# Minibinder variants against a Cytophagales DUF3828 protein

The target was a DUF3828 domain-containing protein from Cytophagales.

Target sequence: MKTRIRFNQTVLMVLLQFVLLSTTALAHTTPNESADARQAVVDFLHWYKANLLSISKIYLVDQKPGKPYAVNFKHTERYLSSLKSSQLLTDSYLAEWRTYFKQRQEGFQLSPQNEGPPTGFEYDLVMLSQDVDAQMDSLKTLKIRSVKVNGNRATVKFFLLEDYEFRLIKINNRWLINEILNLSAE

Starting binder: MERLRELTKRFRKRLERSMELHKKLKEKLMEKTDDDDIMQEFNQGFGAIASGSSPLKENFKELYELLKDVLGDDPEFERLFEEVWRIVSE

The predicted pose of the binder on its target:
């Protein structure tokens, strides 16, 4: 016997690792519209948890002592820009809040306020909740109740201490959140 | 956005429970400083925490440190701030 093929364990281990990595990559890239829409919601909630502290420091209303309250539109644009940086929200979602801020300023001009929490800003605007700290701390308990996909639109219902409905639109092959409803607050 | 007006009514109860505490802390702060920037920071921080718009543990700590820096060792301040924590932690 003149020739023997030597097969060493290092070559086998490298080939096995390559196969395992390839299998894992394929599993993570399997397209599914329902799973992709769900994942966009999960990714947004994790992003929001990670960024909530810095976002919370952007005061939207000037509350100067002895002065009527006024919306700070430089800060509202900074707030919306911070939300946009998630890359998981539509421009339409952000525009609805921009309209809301204009309406709140008109409200402050018609009925001045100079003490207490500013009316219309007494909750977290993204989660529409007074318990956003507890919700983000409890993110491991997130329970998806349903995912419905119809063309380029999706609805994800979930429980995170309250019941939610996120409405999504697929834009440029990415699921983006377009509306947020707190069903327990309605 | 008219649905958000109804949310404001629902959330008003935390405001009502906290308003006396806000007044008392404000009066103590005014005895020690007339700095409008400190008073604005207090009003905005307290309002966000007490209303639940920003009830983050880190923001509670920052408000406490602001008040502690101005008020120093003041047992009434400590008692009032513990009550704020209790209201918003429910």
């Amino acid at each position: 016997m003149k020739t023997r093929i030597r097969f060493n364990q290092t070559v086998l281990m490298v080939l096995l690792q390559f196969v395992l990595l390839s299998t894992t990559a394929l599993a993570h890239t399997t397209p599914n519209e329902s799973a992709d829409a769900r994942q966009a919601v999960v990714d947004f909630l994790h992003w929001y948890k990670a960024n909530l502290l810095s976002i919370s420091k952007i005061y939207l209303v000037d509350q100067k002592p002895g002065k009527p309250y006024a919306v700070n539109f430089k800060h509202t644009e900074r707030y919306l820009s911070s939300l946009k940086s998630s890359q998981l929200l539509t421009d339409s979602y952000l525009a609805e809040w921009r309209t809301y801020f204009k309406q709140r300023q008109e409200g402050f001009q018609l009925s001045p306020q100079n003490e207490g929490p500013p009316t219309g800003f007494e909750y977290d605007l993204v989660m529409l909740s007074q318990d956003v700290d507890a919700q983000m701390d409890s993110l491991k308990t997130l329970k998806i109740r349903s995912v419905k996909v119809n063309g380029n639109r999706a609805t994800v219902k979930f429980f995170l201490l309250e019941d939610y409905e996120f409405r999504l639109i697929k834009i440029n092959n990415r699921w983006l959140i377009n509306e947020i409803l707190n069903l327990s607050a309605e | 956005m008219e649905r958000l007006r109804e949310l404001t009514k629902r959330f008003r109860k935390r405001l009502e429970r906290s308003m006396e505490l806000h007044k008392k802390l404000k009066e103590k702060l005014m005895e020690k400083t007339d700095d409008d920037d400190i008073m604005q920071e207090f009003n905005q921080g307290f309002g966000a925490i007490a209303s639940g718009s920003s009830p983050l543990k880190e923001n509670f700590k920052e408000l406490y440190e602001l008040l502690k820096d101005v008020l120093g060792d003041d047992p009434e301040f400590e008692r009032l701030f513990e009550e704020v924590w209790r209201i918003v932690s429910e």

All structures and binding effects here were computed, not measured, and may be mistaken.

## The chain ends and the start of helix 3

The first design combined p.Thr8Ala and p.Lys57Glu. Binder Thr8, in the N-terminal loop, only grazed target Thr119, Gly120, Glu122 and Tyr123, while binder Lys57, in helix 3, formed salt bridges with target Asp133 and Asp137. Computed binding went down from the start, and the binder could not be placed reliably. Repulsion between the new glutamate and those aspartates was a plausible cause, but neither mutation was tested alone.

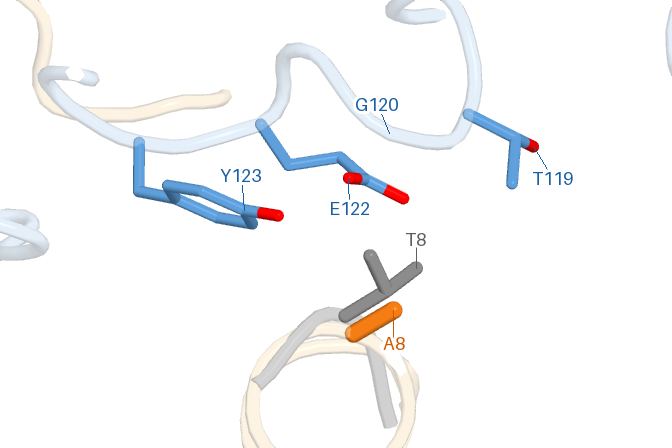
The p.Thr8Ala site beside target Thr119, Gly120, Glu122 and Tyr123, with the old side chain gray, the new one orange and target residues blue. The close-ups each come from a single predicted structure, whose polar contacts are dashed; the text follows the consensus of the predictions, so the two can differ.

At the binder's C-terminus, p.Glu90Asp shortened a residue that had no lasting contact with the target. Computed binding stayed about level. The aspartate found no steady partner either, as one might expect of a conservative change away from the interface.

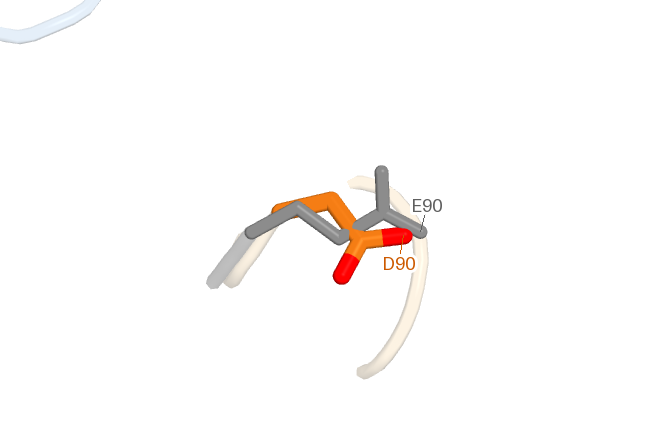
The p.Glu90Asp site, with no target residue near enough to draw.

In helix 3, p.Glu58Lys reversed the charge of a side chain resting on target Leu53. Computed binding fell, leaving the start as the running best. No dependable model of the complex emerged, and the original leucine contact did not explain the loss.

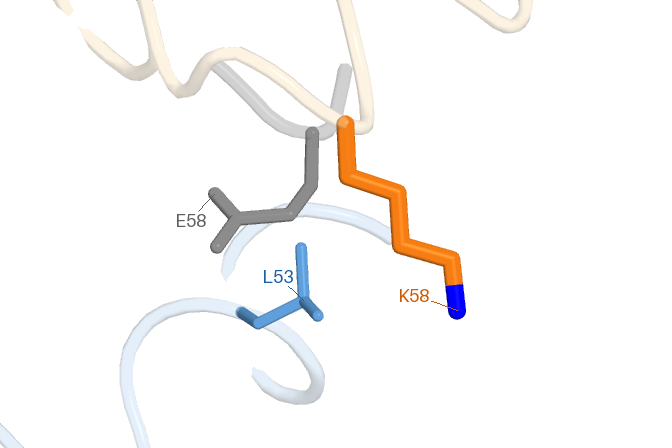
The p.Glu58Lys site beside target Leu53.

## Helix 2 and the turn into helix 3

The mutation p.Met39Val changed a helix 2 residue that lay against Pro65 in a target loop. Computed binding went up, and this design became the running best. Valine kept the proline contact, while binder Met1 left target Trp97. A short, branched side chain may have covered the proline ring with less loss of freedom than flexible methionine.

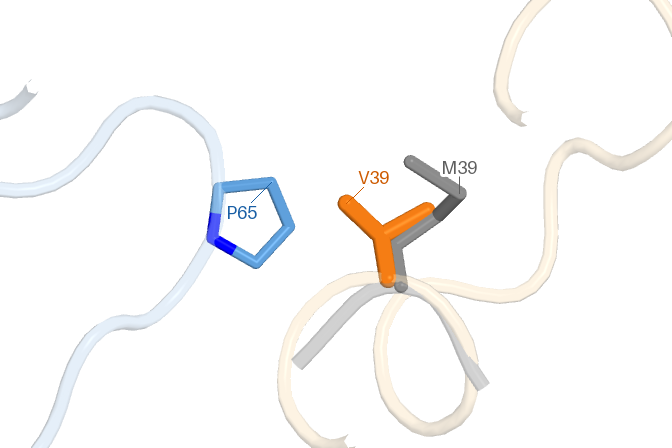
The p.Met39Val site beside target Pro65.

With Val39 carried forward, p.Pro55Tyr replaced the loop proline just before helix 3, which touched target Val132. Computed binding dropped sharply. The tyrosine lay against target Leu52, Leu53 and Asp133, hydrogen-bonded to the backbone of target Lys49 and used its own backbone to bond to Asp133. However, binder Ser51, Ser54 and Leu56 lost their respective contacts with target Pro117, Ser56 and Leu52. Proline probably held the turn in a shape that mattered more than the added contacts.

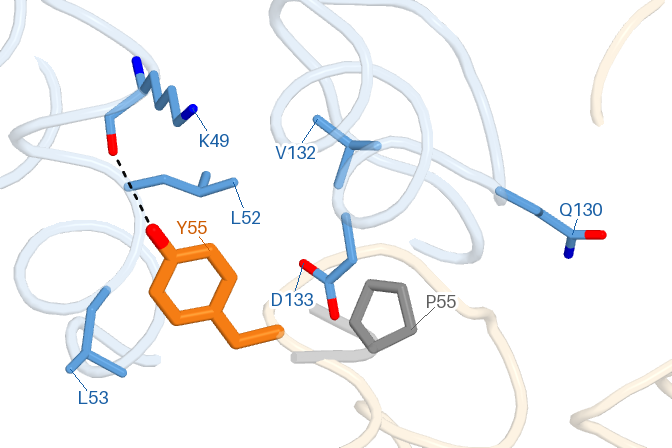
The p.Pro55Tyr site with target Lys49, Leu52, Leu53, Val132 and Asp133.

The next design paired p.Ser51Ala with p.Leu56Pro. Binder Ser51, at the end of helix 2, touched target Pro117 and Glu122 and hydrogen-bonded through its backbone to Gln130; binder Leu56 sat against target Leu52, Leu53 and Asp133. A large fall in computed binding followed, with no reliable placement of the binder. Proline could have removed hydrophobic packing and altered the entry to helix 3, though the alanine's share was unknown.

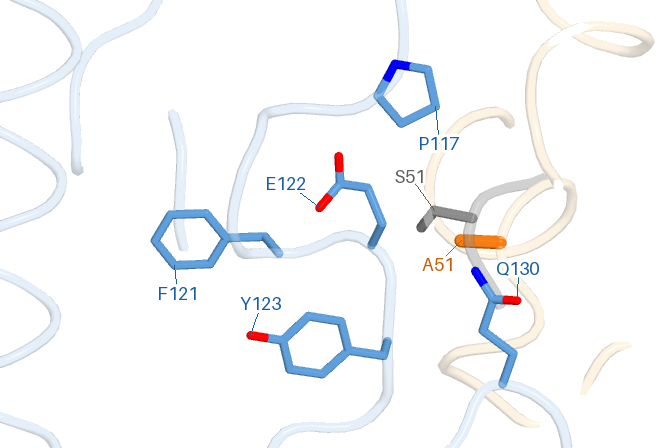
The p.Ser51Ala site with target Pro117, Glu122 and Gln130.

On its own, p.Ser51Asp put an acid in place of that serine, beside target Pro117, Glu122 and Gln130. Computed binding went down. Aspartate kept the local contacts, but hydrogen bonds were lost from binder Gln44 to the target Val61 backbone and from binder Ser54 to target Ser56. A carboxylate near Glu122 may have unsettled the fit.

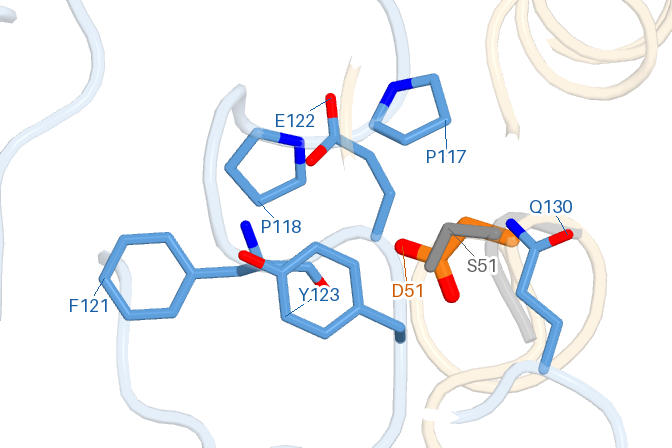
The p.Ser51Asp site with target Pro117, Glu122 and Gln130.

The opposite charge came with p.Ser51Lys, again replacing the serine next to target Pro117, Glu122 and Gln130. This also lowered computed binding. Lysine lay along target Glu122 and Tyr123, giving up Pro117 and the bond to Gln130, and contacts near the binder's N-terminus rearranged. Since both charges fared poorly, the site seemed to prefer something small and neutral.

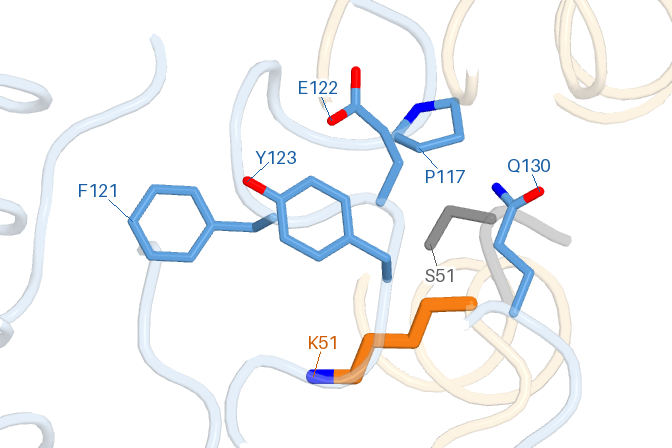
The p.Ser51Lys site with target Pro117, Glu122, Tyr123 and Gln130.

In helix 3, p.Asn59Tyr replaced an amide that hydrogen-bonded to target Ser56 and Lys57. Computed binding declined. The ring merely brushed those residues, and other contacts came and went across the interface. The likeliest cost was the loss of hydrogen bonds that the compact asparagine was well placed to make.

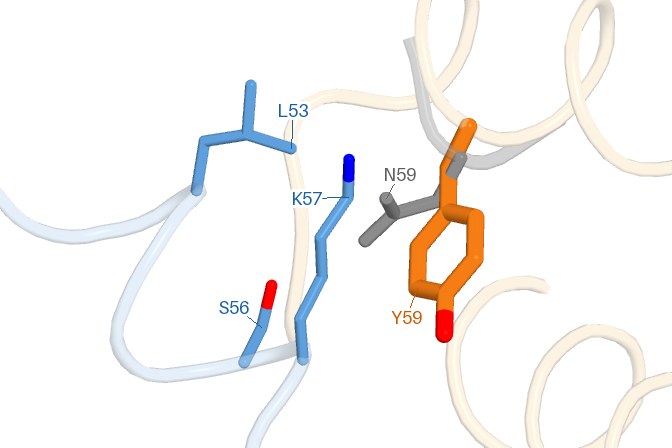
The p.Asn59Tyr site with target Leu53, Ser56 and Lys57.

## The face of helix 2 and the binder's loops

Another design joined p.Arg3Pro with p.Gln44Asn. Binder Arg3 touched target Leu181, while binder Gln44, in helix 2, lay against target Tyr59 and Gln63 and hydrogen-bonded to the Val61 backbone. Together they brought computed binding down. The proline had no steady partner, and the asparagine kept Tyr59 but bonded to Gln63 instead of Val61. The shorter amide may have fallen short of that backbone, although the pairing left the cause open.

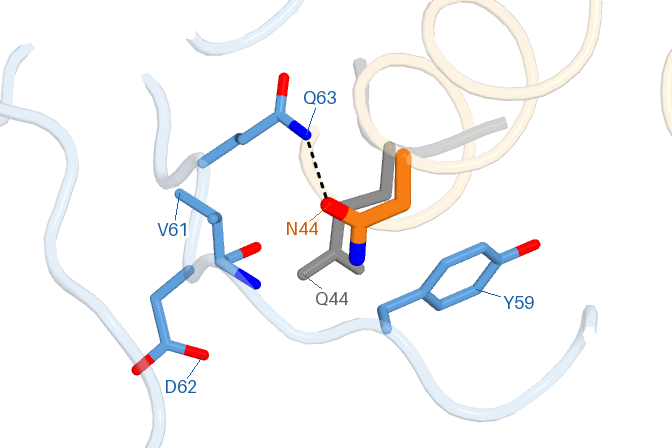
The p.Gln44Asn site with target Tyr59, Val61, Asp62 and Gln63.

Just past helix 2, p.Gly52Tyr added a ring where glycine had skimmed target Tyr123, Asp124, Ser129 and Gln130. Computed binding went down steeply. The tyrosine met target Tyr123, Gln130 and Val132, but binder Leu15, Gln40 and Ser51 parted from target Glu122, Lys64 and Pro117, respectively. The ring may have wedged the surfaces apart, or the turn may have needed glycine's backbone freedom.

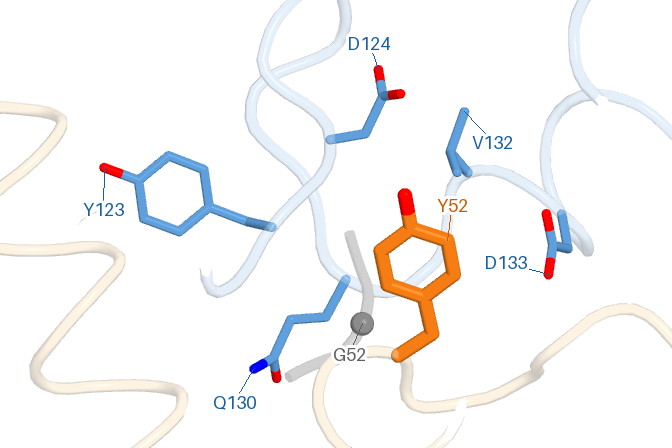
The p.Gly52Tyr site with target Tyr123, Asp124, Gln130 and Val132.

Within helix 2, p.Gly47Trp added a ring where glycine had scarcely reached target Pro117. Computed binding went up by a wide margin, making this design, with Val39 and Trp47, the running best. The indole settled against target Gly116 and Pro117. It probably filled vacant space over that loop, and replacing glycine may also have steadied the helix. Those benefits apparently outweighed losses elsewhere, including binder Arg10's salt bridge to target Glu162.

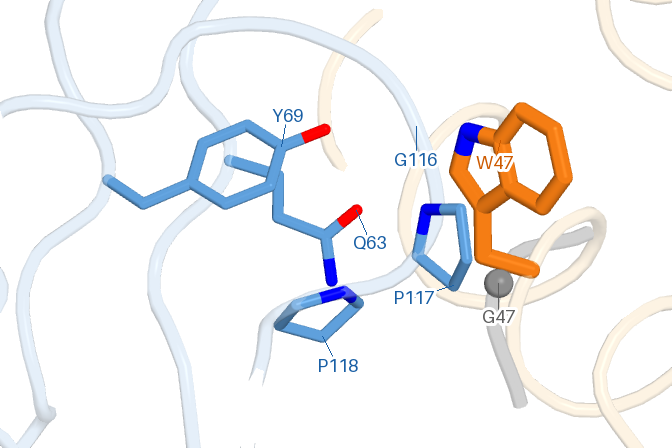
The p.Gly47Trp site with target Gln63, Tyr69, Gly116, Pro117 and Pro118.

## The N-terminal loop and the patch around target Glu122

On that background, p.Arg3Pro was combined with p.Leu4Lys. In the running best, binder Arg3 had no persistent contact and binder Leu4 touched target Ala185. Computed binding rose, and both mutations were carried forward. The lysine lay against target Trp97 and Tyr100 and bonded through its backbone to Tyr123, while the proline made only glancing contacts. Binder Arg5 gained target Tyr123 and the Leu128 backbone, though binder Ser51 lost its bond to target Gln130. The loop seemed to have found a better seat, with lysine's long chain against aromatic rings, but neither mutation could be credited alone.

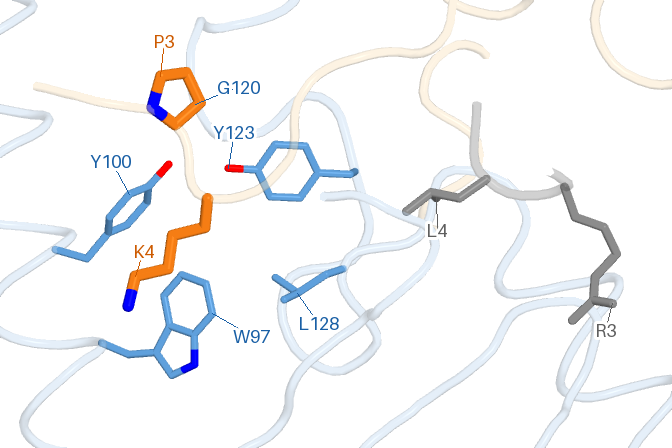
The p.Arg3Pro and p.Leu4Lys sites, with the old binder laid onto the new pose, near target Trp97, Tyr100 and Tyr123.

Next door, p.Arg5Lys replaced an arginine that touched target Tyr123, Leu128 and Ala185, bonded to the Leu128 backbone and formed a salt bridge with Glu162. Computed binding hardly moved, so the running best kept arginine. Lysine retained Tyr123 and Leu128, including the hydrogen bond, and added target Ser129 while dropping Ala185 and Glu162. That salt bridge therefore appeared dispensable.

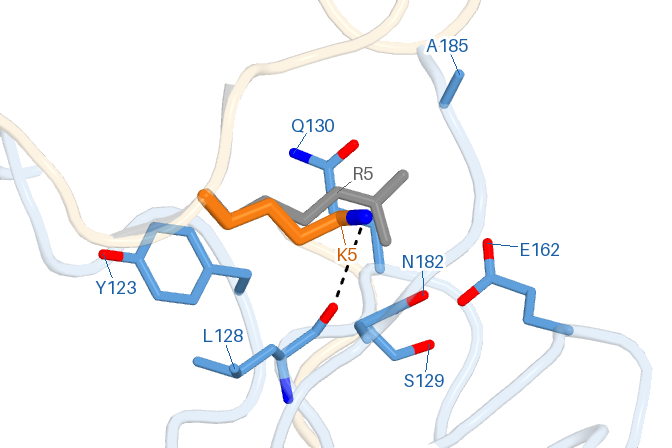
The p.Arg5Lys site with target Tyr123, Leu128, Ser129, Glu162 and Ala185.

In helix 1, p.Leu15Trp enlarged a residue lying against target Pro117 and Glu122. There was no appreciable change in computed binding. Tryptophan kept only Pro117, and the binder shifted: its Ser51 regained the bond to target Gln130, while its Lys4 and Arg5 lost contacts with target Tyr123. The gains and losses may have cancelled.

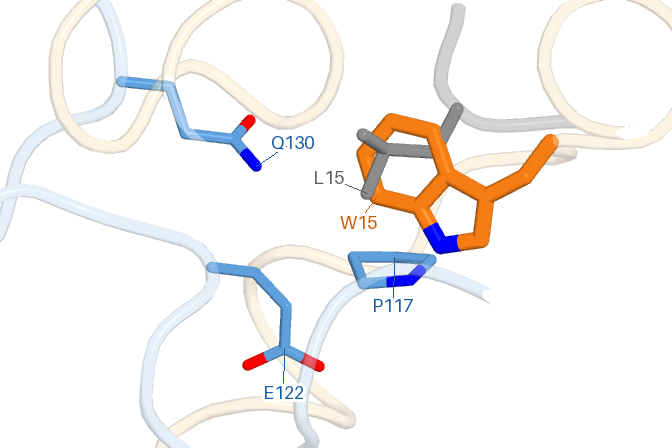
The p.Leu15Trp site with target Pro117, Glu122 and Gln130.

The mutation p.Leu7Met changed a loop residue resting on target Glu122. Computed binding held about steady. Methionine only grazed target Glu122 and Gln130, suggesting that close packing at this position contributed little.

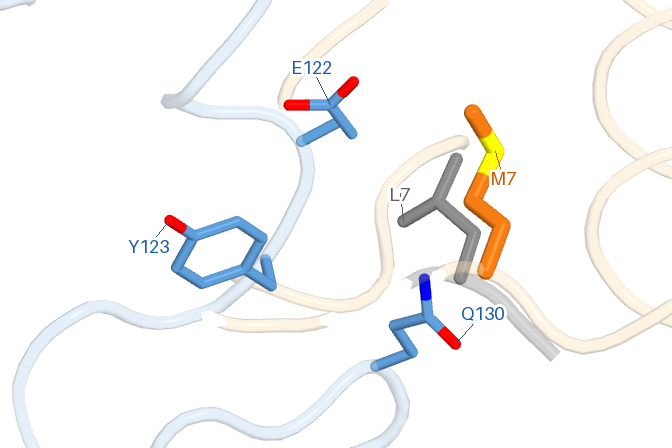
The p.Leu7Met site with target Glu122, Tyr123 and Gln130.

With p.Pro3Lys, a flexible, charged residue replaced the proline that brushed target Tyr100, Gly120 and Tyr123. Computed binding was essentially unchanged, and proline stayed in the running best. Lysine touched target Thr119 and formed a salt bridge with Glu122, while binder Met1 left target Gln103. Proline thus seemed unnecessary here, and the new ion pair may have barely repaid the cost of ordering and desolvating lysine.

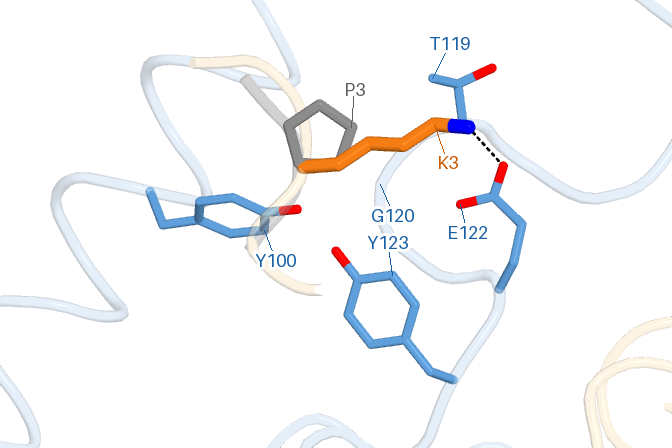
The p.Pro3Lys site with target Tyr100, Thr119, Gly120, Glu122 and Tyr123.

A further design paired p.Glu2Leu with p.Ser51Thr. Binder Glu2 lightly touched target Tyr100, and binder Ser51 by now rested only on target Glu122. The pair left computed binding about where it was. Leucine settled onto Tyr100 and threonine kept Glu122, but binder Leu15 and Leu56 lost target Glu122 and Asp133, respectively. Small, neutral threonine seemed tolerable, although opposing effects of the two mutations could not be excluded.

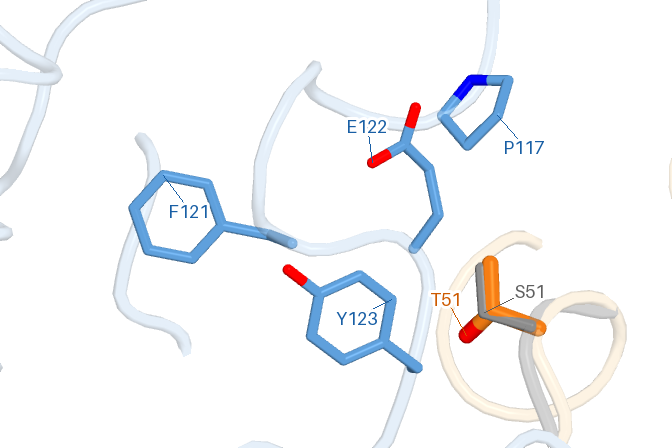
The p.Ser51Thr site with target Pro117, Phe121, Glu122 and Tyr123.

## The whole interface

The best design overall carried p.Arg3Pro, p.Leu4Lys, p.Met39Val and p.Gly47Trp. Its computed binding was far above that of the start, and its interface was predicted with confidence.

Final binder: MEPKRELTKRFRKRLERSMELHKKLKEKLMEKTDDDDIVQEFNQGFWAIASGSSPLKENFKELYELLKDVLGDDPEFERLFEEVWRIVSE

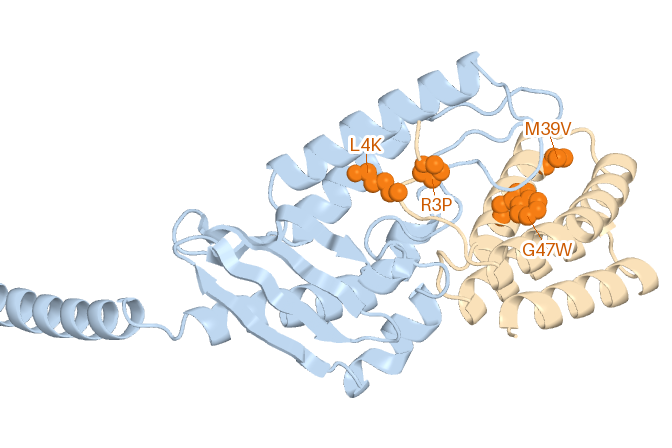
The final complex, with the target pale blue, the binder pale orange and the side chains that differ from the start as orange spheres.

Along binder helix 2, the predictions favored a large aromatic at position 47, where tryptophan covered target Gly116 and Pro117 and, in the final model, hydrogen-bonded to the Gly116 backbone. They also favored a compact hydrophobic residue at binder position 39, against target Pro65, and a small neutral one at 51. Less certainly, binder position 44 called for glutamine's reach to the target Val61 backbone.

In the binder's N-terminal loop, Pro3 and Lys4 were favored as a pair, with the lysine against target Trp97 and Tyr100, while binder positions 3, 5 and 7 tolerated some variation. Around the turn into helix 3, the predictions favored keeping binder Gly52, Pro55, Glu58 and the hydrogen-bonding Asn59. Evidence from paired mutations alone also supported the binder's hydrophobic Leu56 and positive Lys57.

The changes to avoid, by these predictions, were a charge at binder position 51, charge reversal early in helix 3, and bulky rings at 52, 55 or 59. Added bulk helped where helix 2 apparently had room to fill, whereas in the turn it made new contacts at the expense of existing ones.